Target: a PTS system protein from Bacillaceae.

Target sequence: MKNILLACSSGMSTSLLVTKMEEVAKEQGIEVNIWAVGQDKAQTEMEKADVLLIGPQMRFMKKKFEKMASEYNLPLDVIDPVAYGRVDGKAVLNKALELIGD

Starting binder: SEEERKVRVLREFVKKVLDLNDEIVAHQDEIPPKIFNEIMKAFDYAIFMIRKAFLKIKSAKDLYRALKRVFENLVRRIEELLQ

Structure prediction before any mutation:
Amino acid sequence: MKNILLACSSGMSTSLLVTKMEEVAKEQGIEVNIWAVGQDKAQTEMEKADVLLIGPQMRFMKKKFEKMASEYNLPLDVIDPVAYGRVDGKAVLNKALELIGD
Amino acid sequence: SEEERKVRVLREFVKKVLDLNDEIVAHQDEIPPKIFNEIMKAFDYAIFMIRKAFLKIKSAKDLYRALKRVFENLVRRIEELLQ
């Protein structure tokens, strides 16, 4: 089970991306749990995650999140903005898995 | 292909939005916290509108026109907030 946390400054646009990532994971036979939270809840959810992906509009938070995430040895990165904008679930899922280290 | 042309348009305007975001963040200490939050909401709307336009509009030319307007609206909103 791979626990993938998305931090986005707005939840409005994230549910479709999660759905696309879940579809790809099913096709690849990978068990995933993917959820999205806003900036204010990201810190409290980090303990449950294997990886944190940061929405591109929140990329200015990366260093702050890295400091918080170090307590949990939690790998993280900012979602590629083009992949985010086109809702490329495969590219985003593959990045998450790469960061986890399979 | 038309999809490849659309992706290039998307990439252009995503870069423009994120470059502007970086500029605002670099001056965060000079902006009242309440105003900074409103500016960040404006960026959220711009990204949402860019994504919506990309999924809806079939023509790269029409997409360019739509995203240019999204970016212009974003700039205008930020200018209003910083007055």

All structures and outcomes here are computed predictions, and none has been confirmed by experiment.

## Candidate 1

With binder leucine 18 to phenylalanine, the complex is predicted to be more tightly bound. The starting design has no reliable placement, whereas Phe18, in the first helix, rests against target Pro56, Gln57 and Pro81. Aromatic rings stack well on prolines, which may help anchor the binder. This becomes the baseline.

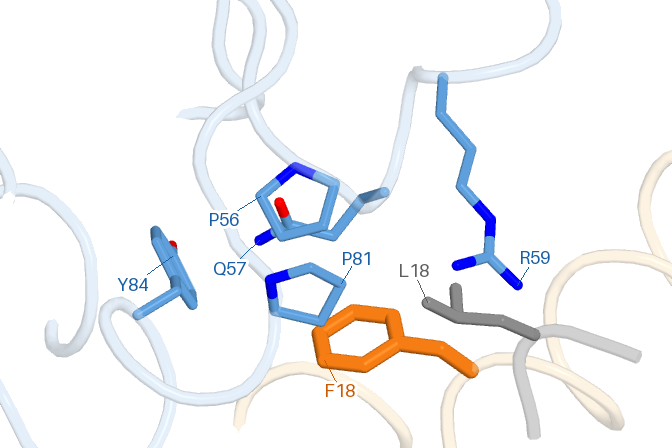
Leucine 18 to phenylalanine near Pro56, Gln57 and Pro81, with the old side chain gray, the new one orange and target residues blue. These views use one predicted model apiece and draw its polar contacts as dashes; the text follows the consensus of the predictions, so the two can differ.

## Candidate 2

The predicted effect of isoleucine 47 to phenylalanine on binding is neutral. In the second helix, Ile47 touches target Gln57 and Tyr84, while the ring reaches only Gln57. Other contacts shift, with gains at target Ser9 and Phe60 perhaps offsetting lost polar links to Gln57 and Arg59. The baseline stays.

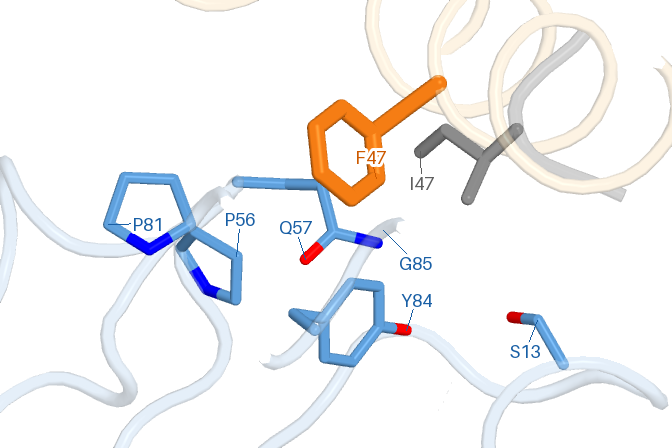
Isoleucine 47 to phenylalanine near target Gln57 and Tyr84.

## Candidate 3

With glutamate 3 to phenylalanine and leucine 10 to methionine, the binder is expected to bind less tightly. Both original residues meet target Arg86, Glu3 through a salt bridge and Leu10 through packing. The candidate has no dependable docking position. Losing the charge pair could be responsible, but so could the more flexible methionine.

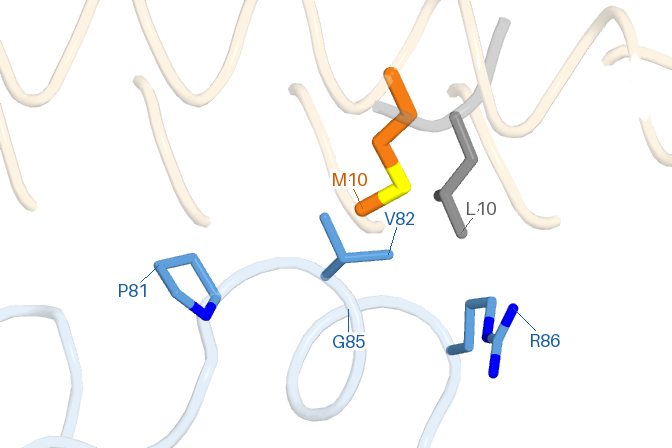
Leucine 10 to methionine near target Val82, Gly85 and Arg86.

## Candidate 4

With phenylalanine 18 to arginine and aspartate 22 to alanine, the modelled complex is far more loosely bound, and its arrangement becomes uncertain. The edits remove both the ring against the target's prolines and a salt bridge to target Arg59. They also put a positive charge near that arginine. Their separate costs are unknown.

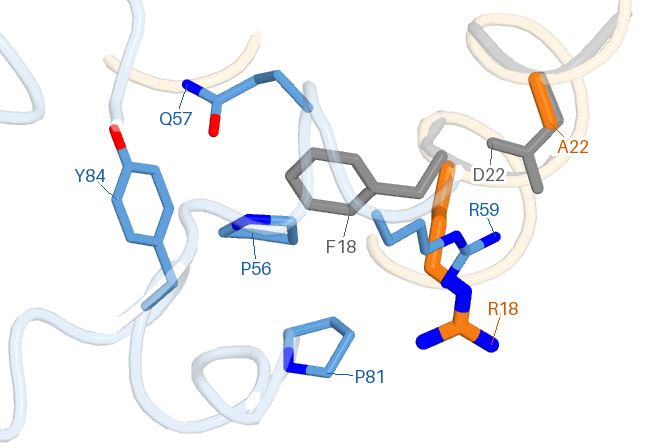
Phenylalanine 18 to arginine and aspartate 22 to alanine, overlaid on the baseline pose near target Pro56, Arg59 and Pro81.

## Candidate 5

The computed effect of aspartate 44 to valine on binding is negative. Asp44, in the second helix, hydrogen-bonds to target Ser13. Valine's side chain cannot do this, and the binder no longer finds a clear placement, suggesting that this spot needs a polar partner.

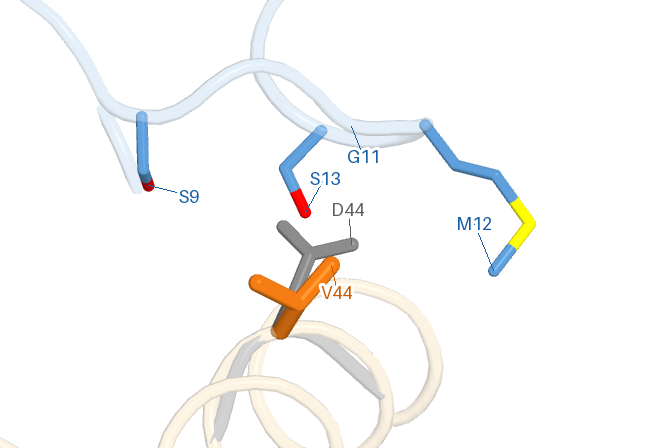
Aspartate 44 to valine, overlaid on the baseline pose near target Gly11, Met12 and Ser13.

## Candidate 6

With phenylalanine 18 to proline, the binder is expected to bind less tightly. The ring that meets target Pro56, Gln57 and Pro81 is gone, and no convincing pose remains. Proline offers less reach and may also kink the first helix.

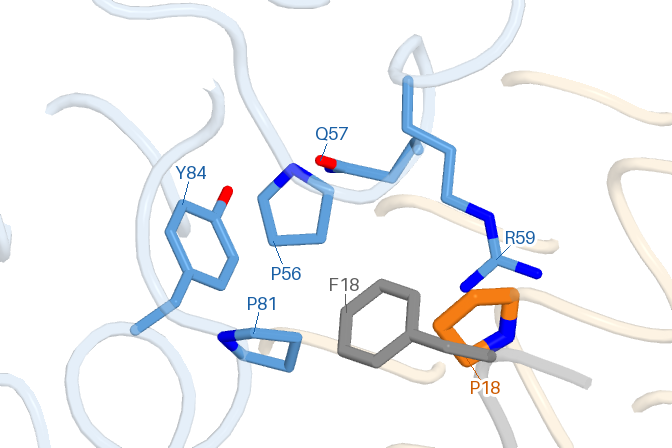
Phenylalanine 18 to proline near target Pro56, Gln57 and Pro81.

## Candidate 7

With aspartate 22 to tryptophan, the predicted complex is more loosely bound. A bulky, neutral ring replaces the salt bridge to target Arg59, and the docking becomes unreliable. Since Phe18 is intact here, the result suggests that the small acidic side chain matters in its own right.

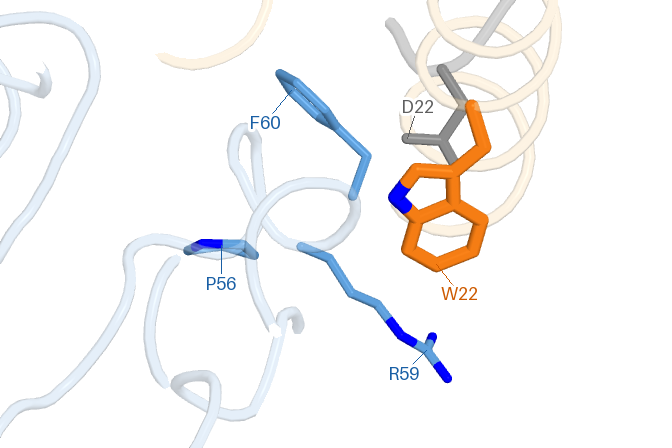
Aspartate 22 to tryptophan near target Arg59 and Phe60.

## Candidate 8

The predicted effect of phenylalanine 18 to tyrosine and arginine 51 to serine on binding is strongly positive. Tyr18 keeps the old ring's contacts and adds target Arg59, through packing and a hydrogen bond from its own backbone. Arg51 lies against target Ser13, Tyr84, Gly85 and Val87, whereas Ser51 only hydrogen-bonds to the Gly85 backbone. Binder Phe48 gains contacts with target Ser13 and Leu16, while polar links from binder Asp19 and Asn21 disappear.

Tyrosine may fit its partly polar surroundings better, or removing a positive charge near target Arg86 may help. Neither edit is tested alone, and both enter the baseline.

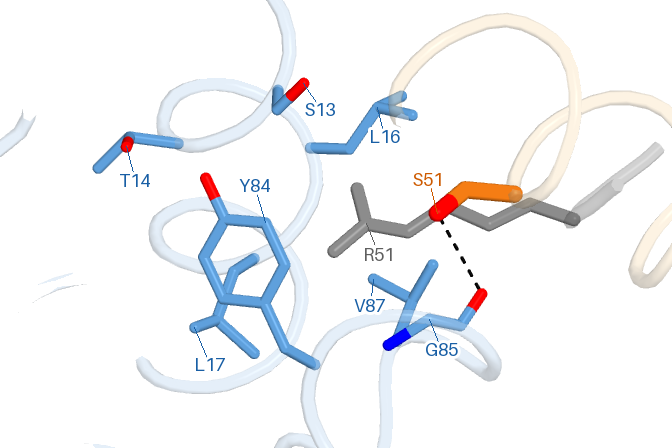
Arginine 51 to serine near target Ser13, Tyr84, Gly85 and Val87.

## Candidate 9

With serine 51 to glutamine, the binder is expected to bind more tightly. In place of serine's link to target Gly85, Gln51 hydrogen-bonds to the backbones of Ser13 and Tyr84 and nestles against Ser13, Leu16, Gly85 and Val87. Binder Phe48 gives up its recent gains. Glutamine appears to offer much of arginine's reach without the charge, and it joins the baseline.

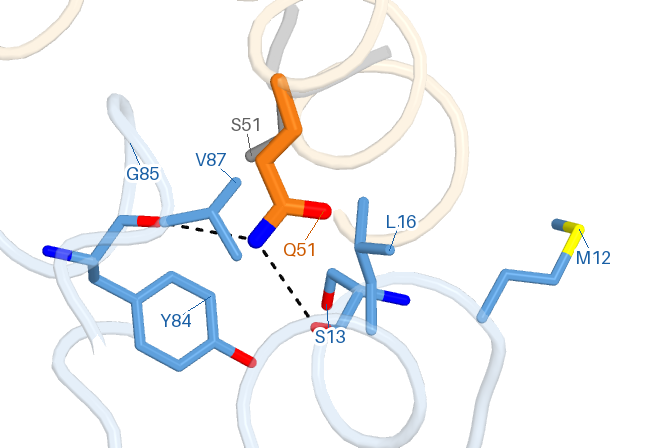
Serine 51 to glutamine near target Ser13, Leu16, Tyr84 and Val87.

## Candidate 10

With asparagine 21 to serine, the modelled complex is about as tightly bound. In this baseline Asn21 hydrogen-bonds to the side chain and backbone of target Gln57, which serine only grazes. New packing by binder Met40 and Phe48 may compensate. Asn21 stays.

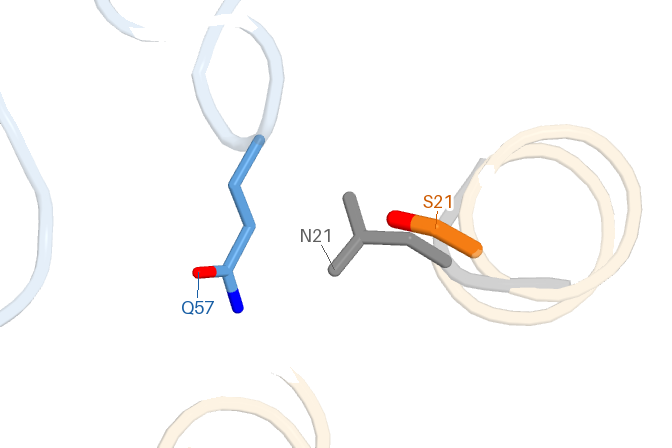
Asparagine 21 to serine beside target Gln57.

## Candidate 11

The computed effect of phenylalanine 48 to glutamate on binding is neutral. Phe48 touches target Met12 and Ser13, and glutamate keeps only Met12, while binder Val14 picks up target Val82. A ring seems dispensable here, but the baseline is unchanged.

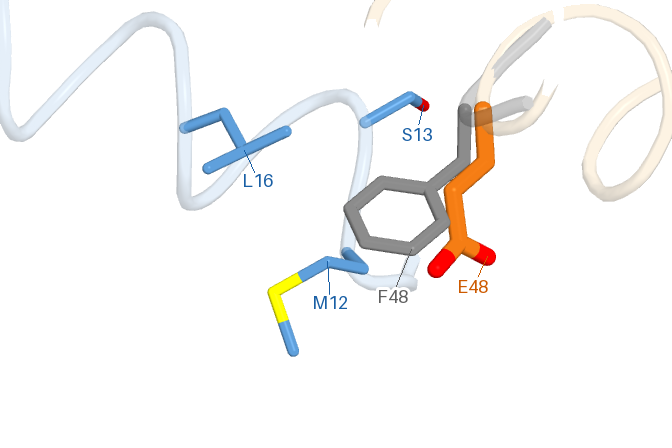
Phenylalanine 48 to glutamate near target Met12 and Ser13.

## Candidate 12

With valine 14 to phenylalanine, the binder is expected to bind far less tightly. The ring keeps valine's contact with target Pro81 and adds Gly85, while binder Tyr18 loses Gln57. These changes hardly explain so large a drop, though the extra bulk may disturb how the first helix sits.

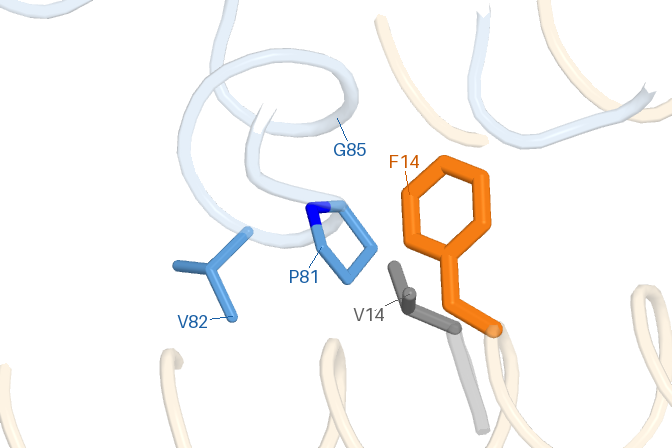
Valine 14 to phenylalanine near target Pro81, Val82 and Gly85.

## Candidate 13

With leucine 10 to valine and arginine 11 to glutamine, the predicted complex is more loosely bound. Leu10 rests on target Gly85 and Arg86, which the shorter valine scarcely reaches. Gln11 keeps arginine's contact with target Val82. Binder Val7 now leans on Arg86, but Glu3 loses its salt bridge there. Poorer contact around Arg86 is a plausible cause, although the edits cannot be separated.

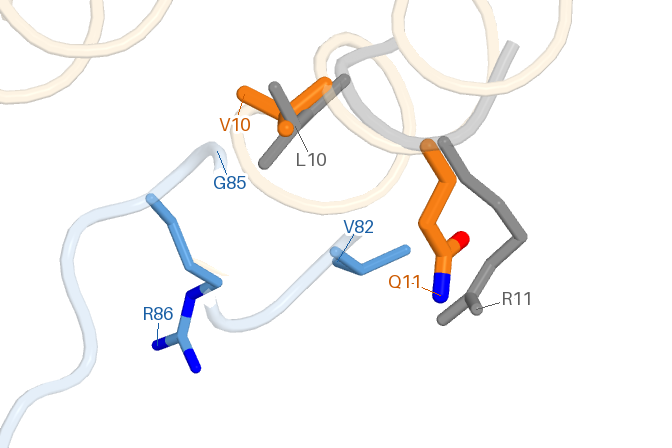
Leucine 10 to valine and arginine 11 to glutamine near target Val82, Gly85 and Arg86.

## Candidate 14

The predicted effect of valine 7 to alanine and leucine 10 to glutamine on binding is strongly negative. Val7 only brushes target Val82 and Arg86, and Ala7 forms a hydrogen bond from its backbone to Arg86. Gln10 hydrogen-bonds to Arg86 and the Val82 backbone but loses leucine's contact with Gly85. Binder Glu3 again loses its salt bridge. The new hydrogen bonds apparently cannot replace the nonpolar packing and charge pair.

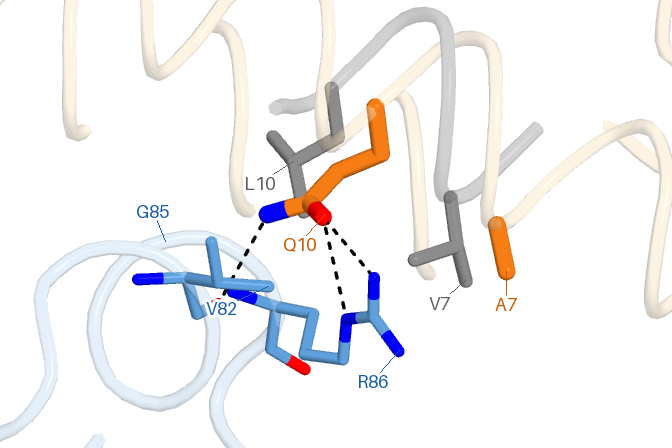
Valine 7 to alanine and leucine 10 to glutamine near target Val82, Gly85 and Arg86.

## Candidate 15

With phenylalanine 43 to lysine and isoleucine 50 to valine, the binder is expected to bind less tightly. Before and after, position 43 only skims target Gln57, and position 50 does the same at Gly85. The contacts do not explain the loss, which might come from poorer packing within the binder.

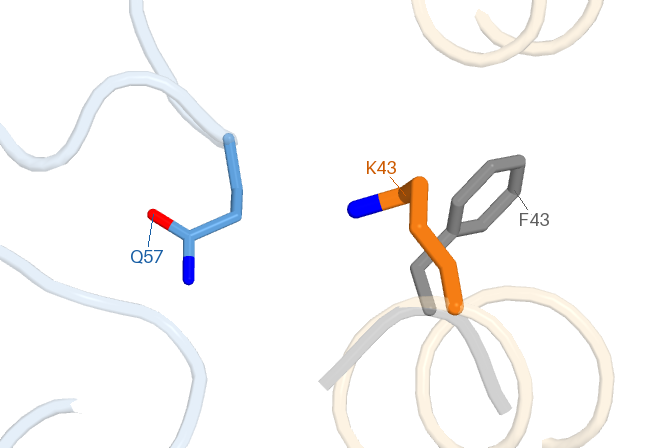
Phenylalanine 43 to lysine beside target Gln57.

## Candidate 16

With valine 25 to glutamine and methionine 40 to phenylalanine, the modelled complex is about as tightly bound. Gln25 loses valine's contact with target Phe60 and makes only glancing contact with Gln57. Phe40 keeps methionine's backbone hydrogen bond to Gln57 and adds packing against target Ser9 and Gln57. The changes may cancel, and neither is carried forward.

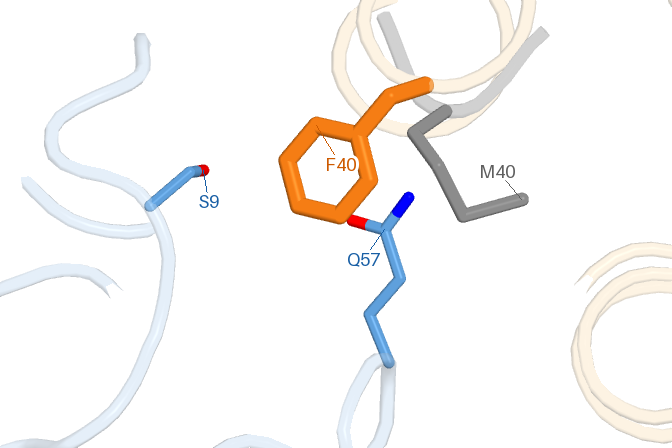
Methionine 40 to phenylalanine near target Ser9 and Gln57.

## Final design

The best design overall is candidate 9, which differs from the start by leucine 18 to tyrosine and arginine 51 to glutamine. It has a confident modelled interface and is predicted to bind far more tightly than the start.

Final sequence: SEEERKVRVLREFVKKVYDLNDEIVAHQDEIPPKIFNEIMKAFDYAIFMIQKAFLKIKSAKDLYRALKRVFENLVRRIEELLQ

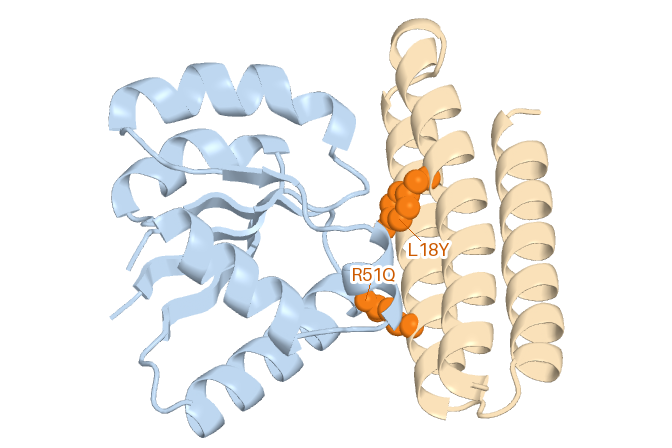
The final complex, with the target pale blue, the binder pale orange and side chains that differ from the start as orange spheres.

## What the target wants

On the binder's first helix, the predictions favor an aromatic ring at position 18 against target Pro56, Gln57 and Pro81, and a compact nonpolar residue at 14. They also favor acidic partners for the target's arginines, with Asp22 facing Arg59 and Glu3 facing Arg86. Leu10 supports the Arg86 contact, though positions 3 and 10 are never edited alone.

On the second helix, they favor Asp44 hydrogen-bonding to target Ser13, and a long, neutral, polar side chain at 51 that reaches the backbones of Ser13 and Tyr84. Binder positions 21, 47 and 48 tolerate the replacements tried, as do 25 and 40 when changed together.

The predictions argue against bulk at 14, proline at 18, hydrophobic replacements for Asp22 or Asp44, and changing Phe43 and Ile50 together to lysine and valine. Extra contacts alone are a poor guide, especially when they come at the cost of a salt bridge or a close fit.